The target is a polymerase beta nucleotidyltransferase domain-containing protein from Bacillota.

Target sequence: MIPFIEEIEDIKNQLIKLYNPSKIILFGSCAKGIAKKDSDIDLCVIGDYDNKKNRLMDMLINIESYRDIDFILYRETEWIKYIQDTATFASLINREGVVLYG

Starting Fv, with heavy (HC) and light (LC) chains each numbered sequentially: VH: EVQLVESGGGLVQPGGSLRLSCAASGFTYVEYSTNWVRQAPGKGLEWVGEIIIEGYYSTTHYAESVKGRFTISRDDSKNSLYLQMNSLKTEDTAVYYCARRLGELDEDGDIHFTKYPWGQGTTVTVSS VL: DIVMTQTPLSLSVTPGQPASISCKSSQSLVLLEGITQLNWVLQKPGQSPQRLIYEVSNRDSGVPDRFSGSGSGTDFTLKISRVEAEDVGVYYCMQSLNYRTFGQGTKLEIK

Folding the sequences together gives this model.
């Protein structure tokens, strides 16, 4: 069902260890089951942070993976608000994504 | 203070094409979605399609009446969205509005949705 | 697709009197545990549409207190407590749960 599951589990465990997120959601082609051999892993990470751009840069530097990872990051308070607004990408992730943690 | 300007309407023959644009002015906003809505002469409002945006991610959805003929796209360098209309039919004759859900970033990188402007509309006439 | 049905389609009101417009959806508009995706849009003569009310009862910025929205599930109402001349136009309900669907519109006139 989910492609690249061992790699995705490893990335999930790294995220938990380094950042203690409240939730991790797989979305995009991997979550839809239409991933190709060279597809990115798309992950939505919900957690606490001071500055979004700094946290995203830190995640890109420190998370190790063979394939490219794309991150979307939300605060817990953003997430709760945005998933109730169908005009947001967060609401799409909430409806169509696969919760990996939280 | 935020203004949306649609442009690109005009007279076109059936089977022709037009590209409408929706440009935002005022402050720089983080966009989450834009809806295209049309109104045929003397008729009510009809949803045409949407684009939902988060950073580099986007997804589009279309009304069945236009699916396969219309395409919504973005140009980040110009803070603009486009509606490419192909294989136009006489029933596509309408005023086309964009309505944009706009959010502002604060100092912490959080987004606050306070605005949902509609543009003034641009007229598309499809006639022989 | 979610069908939105408005009644009446036309309404003629004496200035200072109340007005009420009903909107029914073909299915529940509730998202998650409480946010209901029902909006009201006003198009004044010769103008672009403007959002009036979102999430059933929240007035948009600059909308006078005489406008109020109510309802739940599939049945919604827009009320104007005292109609003024500037309130003329066409009122649309719009669901935003699954894409967007408009009602047929209710034309408000002053008699």
């Amino acid at each position: 069902m989910i492609p690249f599951i061992e790699e995705i589990e490893d990335i999930k465990n790294q995220l938990i260890k380094l950042y203690n997120p409240s939730k991790i959601i797989l979305f995009g082609s991997c979550a839809k089951g239409i991933a190709k051999k060279d597809s990115d892993i798309d992950l939505c990470v919900i957690g606490d942070y001071d500055n979004k751009k700094n946290r995203l840069m830190d995640m890109l530097i420190n998370i190790e993976s063979y394939r490219d990872i794309d991150f979307i990051l939300y605060r817990e308070t953003e997430w709760i608000k945005y998933i109730q607004d169908t005009a947001t990408f967060a609401s799409l992730i909430n409806r169509e994504g696969v919760v990996l943690y939280g | 203070e935020v203004q949306l300007v649609e442009s690109g309407g005009g007279l076109v023959q059936p089977g022709g094409s037009l590209r409408l644009s929706c440009a935002a002015s005022g402050f720089t906003y983080v966009e989450y979605s834009t809806n295209w809505v049309r109104q045929a002469p003397g008729k009510g409002l009809e949803w045409v399609g949407e684009i939902i945006i988060e950073g580099y991610y986007s997804t589009t959805h279309y009304a069945e009446s236009v699916k396969g003929r219309f395409t919504i796209s973005r140009d980040d360098s110009k803070n603009s969205l486009y509606l490419q209309m192909n294989s136009l039919k006489t029933e596509d004759t309408a005023v086309y509005y964009c309505a944009r859900r706009l959010g502002e970033l604060d100092e912490d990188g959080d987004i606050h949705f306070t605005k949902y402007p509609w543009g003034q509309g641009t007229t598309v006439t499809v006639s022989s | 697709d979610i069908v939105m049905t408005q009644t009446p389609l036309s309404l003629s009101v004496t200035p200072g009197q109340p007005a009420s417009i009903s909107c029914k959806s073909s299915q529940s508009l509730v998202l998650l545990e409480g946010i209901t995706q029902l909006n009201w849009v006003l198009q004044k003569p010769g103008q672009s549409p403007q959002r009036l009310i979102y999430e059933v009862s929240n007035r948009d910025s600059g909308v006078p207190d005489r406008f109020s929205g109510s309802g739940s599930g599939t049945d919604f109402t827009l009320k104007i407590s005292r109609v003024e001349a500037e309130d003329v136009g066409v009122y649309y309900c719009m669901q935003s749960l699954n894409y967007r669907t408009f009602g047929q519109g209710t034309k408000l006139e002053i008699k």

All structures and binding effects here were predicted from computer models, not measured.

## Mutant 1

HC I52V/F113W changed Ile52, which lay against target Ala87, Thr88 and Phe89, and Phe113, which touched target Tyr82 and Thr88. The pair left a far weaker predicted binder than the starting design, which remained the reference (the best so far, and the base for each new mutant). No reliable pose emerged. Valine may have left a gap, or tryptophan may have been too bulky.

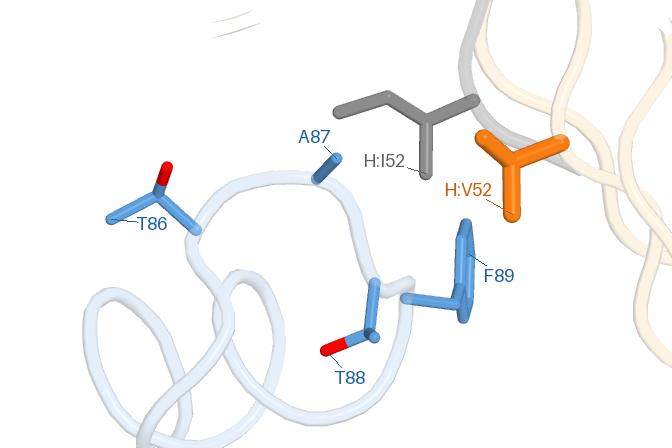
HC I52V near target Ala87, Thr88 and Phe89, with the old side chain gray, the new one orange and the target blue. Each close-up shows one of several predicted models, with close polar atoms joined by dashes; the text goes by what most predictions agree on, which may be fewer bonds.

## Mutant 2

In HC E54Y/LC S96Q, the original glutamate rested on target Ile72 and Phe89, and the serine had a backbone hydrogen bond to target Thr86. This set was predicted to outperform the reference and replaced it. HC Tyr54 met the same two residues, while LC Gln96 only grazed target Asp85 and Thr86. A ring probably suited that hydrophobic patch better than a carboxylate, though neither swap was tested alone.

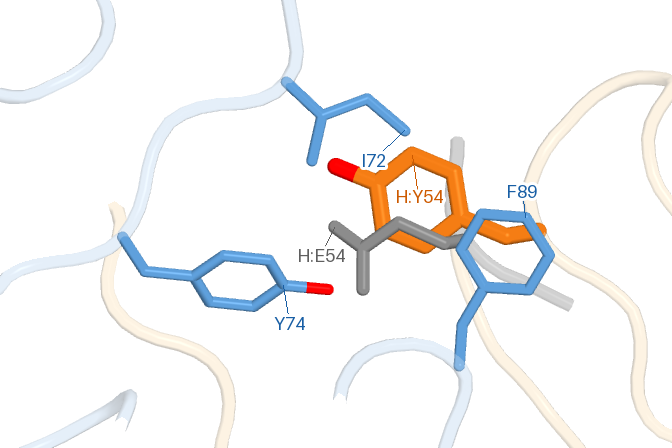
HC E54Y with target Ile72, Tyr74 and Phe89.

## Mutant 3

HC E31L/Y56R replaced Glu31, hydrogen-bonded to the backbone of target Phe89, and Tyr56, which had no consistent contact. With these swaps, the Fv was expected to bind far less avidly. It could not be placed with confidence. Leucine's side chain cannot hydrogen-bond, which offers one explanation, but the arginine may also have contributed.

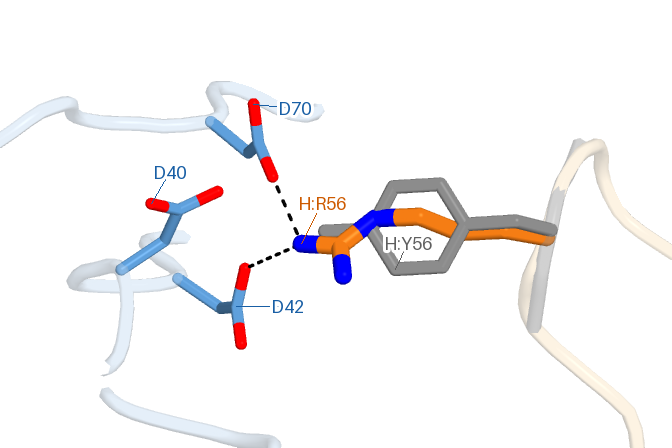
HC Y56R near target Asp40, Asp42 and Asp70.

## Mutant 4

HC Y54F/D108E altered the tyrosine on target Ile72 and Phe89, plus an aspartate bonded backbone to backbone with target Lys52. The swaps made a stronger predicted binder, which became the reference. Those contacts survived, and HC Glu108 added a salt bridge to target Arg75. Its extra methylene plausibly supplied the reach, but the gain could have come from either swap.

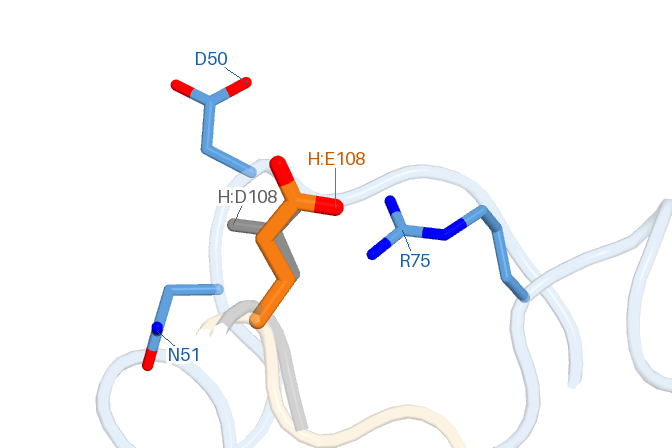
HC D108E with target Asp50, Asn51 and Arg75.

## Mutant 5

HC F54Y/R101Q returned the hydroxyl to the ring on target Ile72 and Phe89, and removed an arginine that salt-bridged target Asp85 and hydrogen-bonded to the Ala87 backbone. In the models, this set underperformed the reference. The ring kept its partners, while HC Gln101 and LC Gln96 hydrogen-bonded to target Asp85. Neutral amides were probably a poor substitute for arginine's charge and backbone bond.

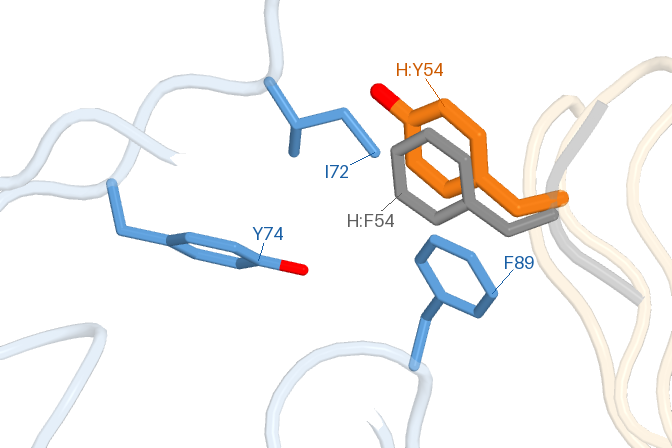
HC F54Y beside target Ile72, Tyr74 and Phe89.

## Mutant 6

HC E108Q/LC Q37E changed the glutamate contacting target Lys52 and Arg75, and a glutamine bonded to the backbone of target Gln84. With both, the Fv was expected to bind much as before, so the reference stood. HC Gln108 kept the backbone bond but lost the salt bridge, and LC Glu37 sat near the like-charged target Asp85. The contacts did not explain why this cost so little.

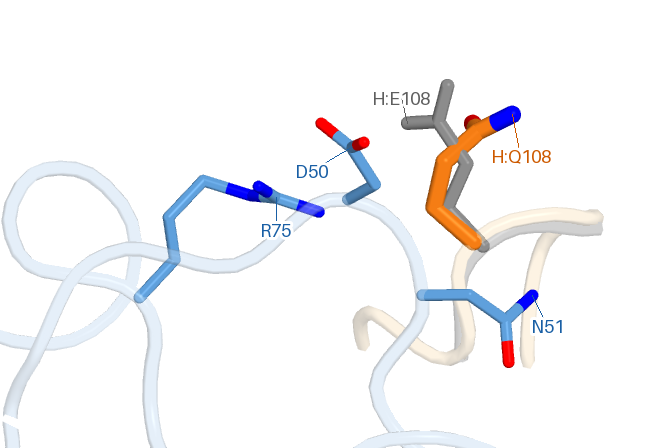
HC E108Q near target Asp50, Asn51 and Arg75.

## Mutant 7

HC R101K/LC L31I exchanged the arginine holding target Asp85 and Ala87, and a leucine against target Gln84. This left a weaker predicted binder. LC Ile31 kept its contact and HC Lys101 kept the salt bridge, but the bond to the target Ala87 backbone disappeared. Together with mutant 5, that suggested arginine's branched guanidinium offered more than charge alone.

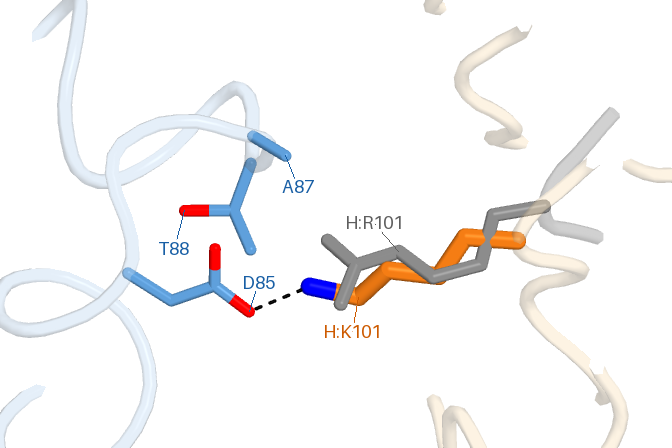
HC R101K with target Asp85, Ala87 and Thr88.

## Mutant 8

HC F54Y/Y56K changed the ring on target Ile72 and Phe89, and a tyrosine that by now hydrogen-bonded to target Asp70. The pair was computed to outperform the reference and was carried forward. HC Lys56 formed salt bridges with target Asp40 and Asp70, while HC Tyr54 kept the ring's contacts. Elsewhere, HC Asp110 gained a hydrogen bond to target Tyr49. Placing a positive charge by two acids seemed the likeliest benefit, although that swap was not isolated.

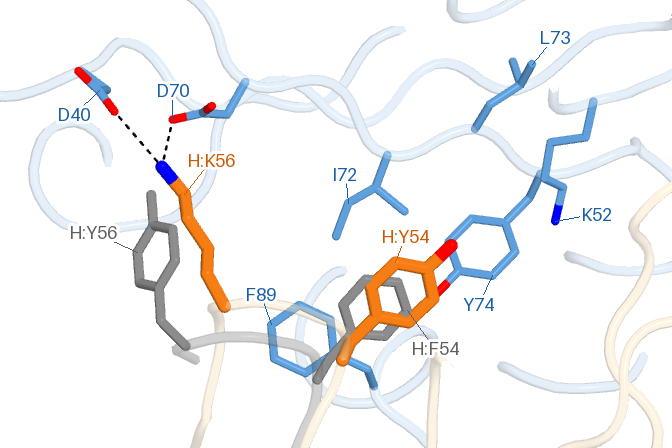
HC F54Y/Y56K among target Asp40, Asp70, Ile72 and Phe89.

## Mutant 9

HC E31L/I111L replaced the glutamate bonded to target Phe89 and an isoleucine with backbone hydrogen bonds to target Glu78 and Tyr82. With these, the Fv was predicted to bind much less avidly. HC Leu111 retained both bonds and added packing against target Tyr82. However, HC Leu31 found no lasting partner, and HC Arg101 lost its bond to target Ala87. Weakened anchoring of that target loop was the probable cause.

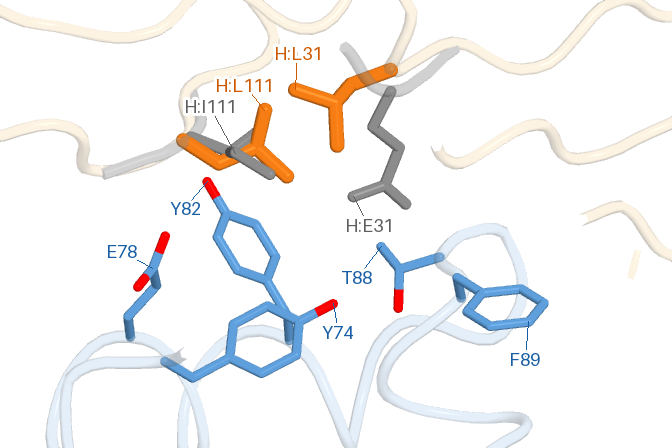
HC E31L/I111L with target Glu78, Tyr82, Thr88 and Phe89.

## Mutant 10

HC Y54F/D110N altered the ring on target Ile72 and Phe89, and an aspartate that salt-bridged target Arg75 and hydrogen-bonded to Tyr49 while lying close to Glu78. The set fell below the reference in predicted binding. The ring's contacts held, but HC Asn110 merely rested against target Arg75 and Glu78. The lost polar contacts may have outweighed any relief from charge repulsion.

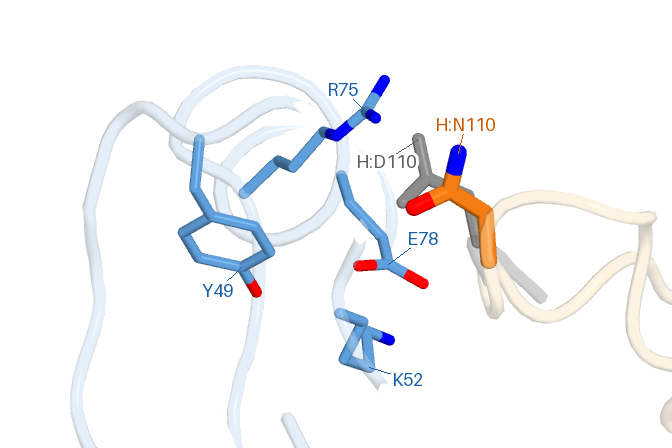
HC D110N beside target Tyr49, Arg75 and Glu78.

## Mutant 11

In HC S33A/LC I35M, the serine had only brushed target Ala87, and the isoleucine had leaned on target Gln84. The swaps left about as good a predicted binder and were not kept. HC Ala33 stayed marginal, while LC Met35 touched target Lys81 instead, apparently trading one modest contact for another.

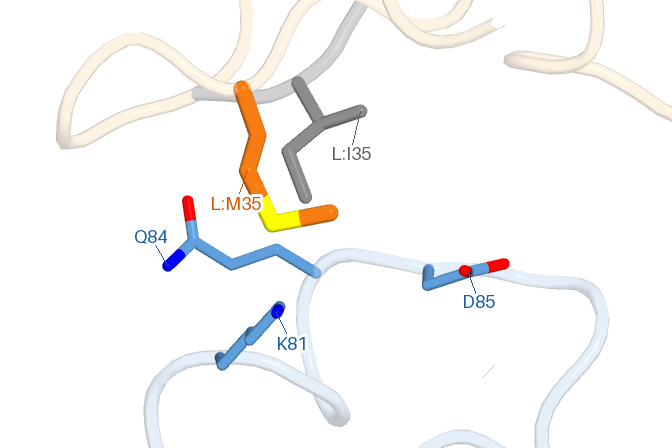
LC I35M near target Lys81, Gln84 and Asp85.

## Mutant 12

HC Y54N/LC I35V shrank the tyrosine on target Ile72 and Phe89, and the isoleucine on target Gln84. This pair was modelled as underperforming the reference. LC Val35 kept its partner, but HC Asn54 reached only target Phe89, and hydrogen bonds to target Ala87 and Tyr49 vanished elsewhere. A small amide probably covered the hydrophobic patch poorly.

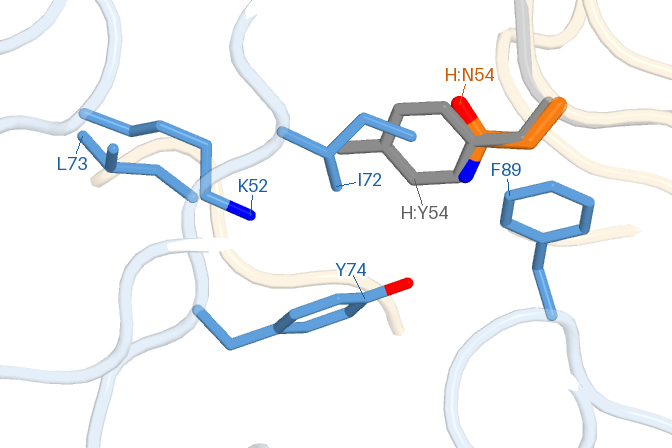
HC Y54N with target Ile72, Tyr74 and Phe89.

## Mutant 13

HC S33G/Y57A trimmed the serine skimming target Ala87 and a tyrosine nestled against target Phe27, Asp42, Ile72 and Phe89, with a hydrogen bond to Asp42. With both swaps, the Fv was expected to bind far less avidly. Modelling gave no trustworthy pose. Losing such a well-connected ring was the likelier cause, though glycine could also have loosened CDR-H1.

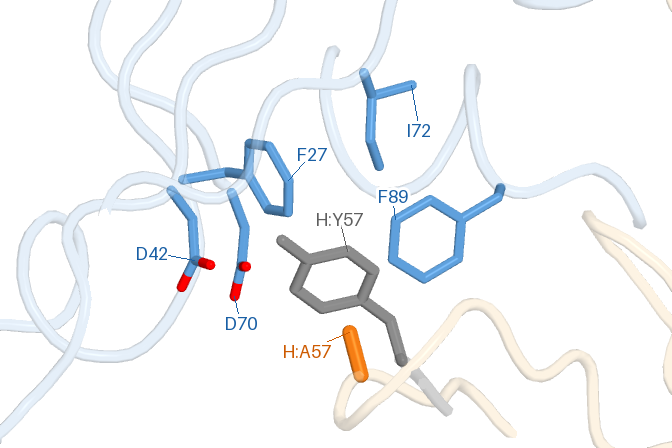
HC Y57A among target Phe27, Asp42, Ile72 and Phe89.

## Mutant 14

HC E108D/LC I35Y shortened the glutamate contacting target Lys52 and Arg75, and replaced the isoleucine on target Gln84. The result was a roughly equal predicted binder, leaving the reference unchanged. HC Asp108 kept only its backbone bond, while LC Tyr35 spanned target Lys81 and Gln84. Either the extra packing compensated or, as mutant 6 also suggested, this salt bridge mattered little.

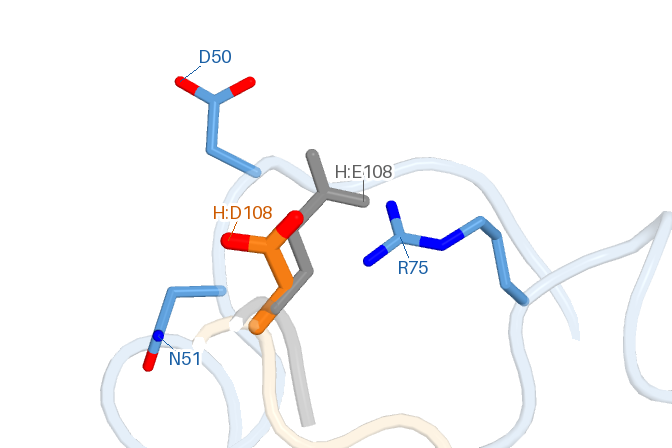
HC E108D beside target Asp50, Asn51 and Arg75.

## Mutant 15

HC E31L/I111K changed the glutamate bonded to target Phe89 and the isoleucine with backbone bonds to target Glu78 and Tyr82. Predicted binding fell far short of the reference. There was no dependable pose to inspect. All three mutants containing HC E31L fared very badly, making it the common suspect without clearing the lysine.

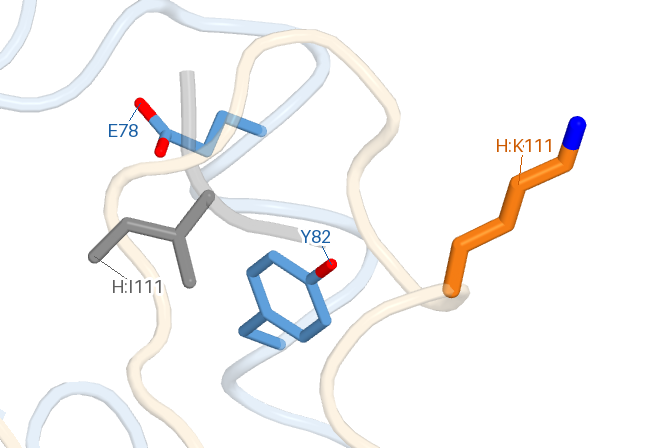
HC I111K, overlaid on the reference's pose, with target Glu78 and Tyr82.

## What the predictions favored

Mutant 8 was the best overall, with far better predicted binding than the start. It carried HC E54Y/Y56K/D108E and LC S96Q.

Final sequence: VH: EVQLVESGGGLVQPGGSLRLSCAASGFTYVEYSTNWVRQAPGKGLEWVGEIIIYGKYSTTHYAESVKGRFTISRDDSKNSLYLQMNSLKTEDTAVYYCARRLGELDEEGDIHFTKYPWGQGTTVTVSS VL: DIVMTQTPLSLSVTPGQPASISCKSSQSLVLLEGITQLNWVLQKPGQSPQRLIYEVSNRDSGVPDRFSGSGSGTDFTLKISRVEAEDVGVYYCMQQLNYRTFGQGTKLEIK

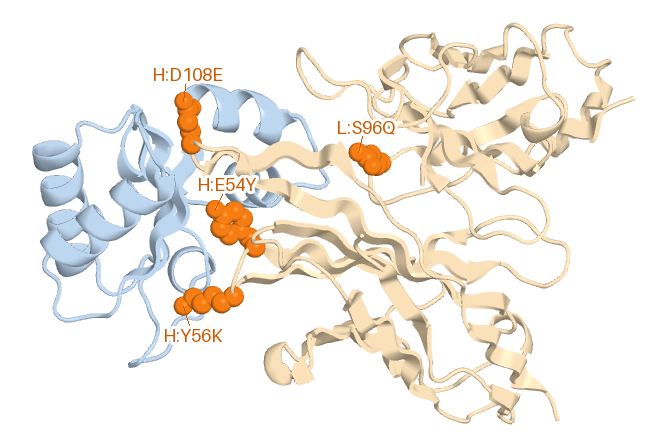
The final complex, with the target pale blue, the Fv pale orange and side chains that differ from the start as orange spheres.

Because swaps came in pairs, these preferences are inferences. Around target Ile72 and Phe89, the predictions favored aromatic cover: tyrosine or phenylalanine at HC 54 and tyrosine at HC 57. They also favored keeping HC Ile52 and Phe113 packed against the neighboring surface.

The preferred polar residues were HC Lys56 for target Asp40 and Asp70, HC Arg101 for target Asp85 and Ala87, HC Asp110 for target Arg75 and Tyr49, and HC Glu31 for the target Phe89 backbone. HC 108 and LC 35 appeared more tolerant.

The swaps to avoid, by these predictions, were those that shrank the rings at HC 54 or 57, put leucine at HC 31, neutralized HC Asp110, or replaced HC Arg101, even with lysine.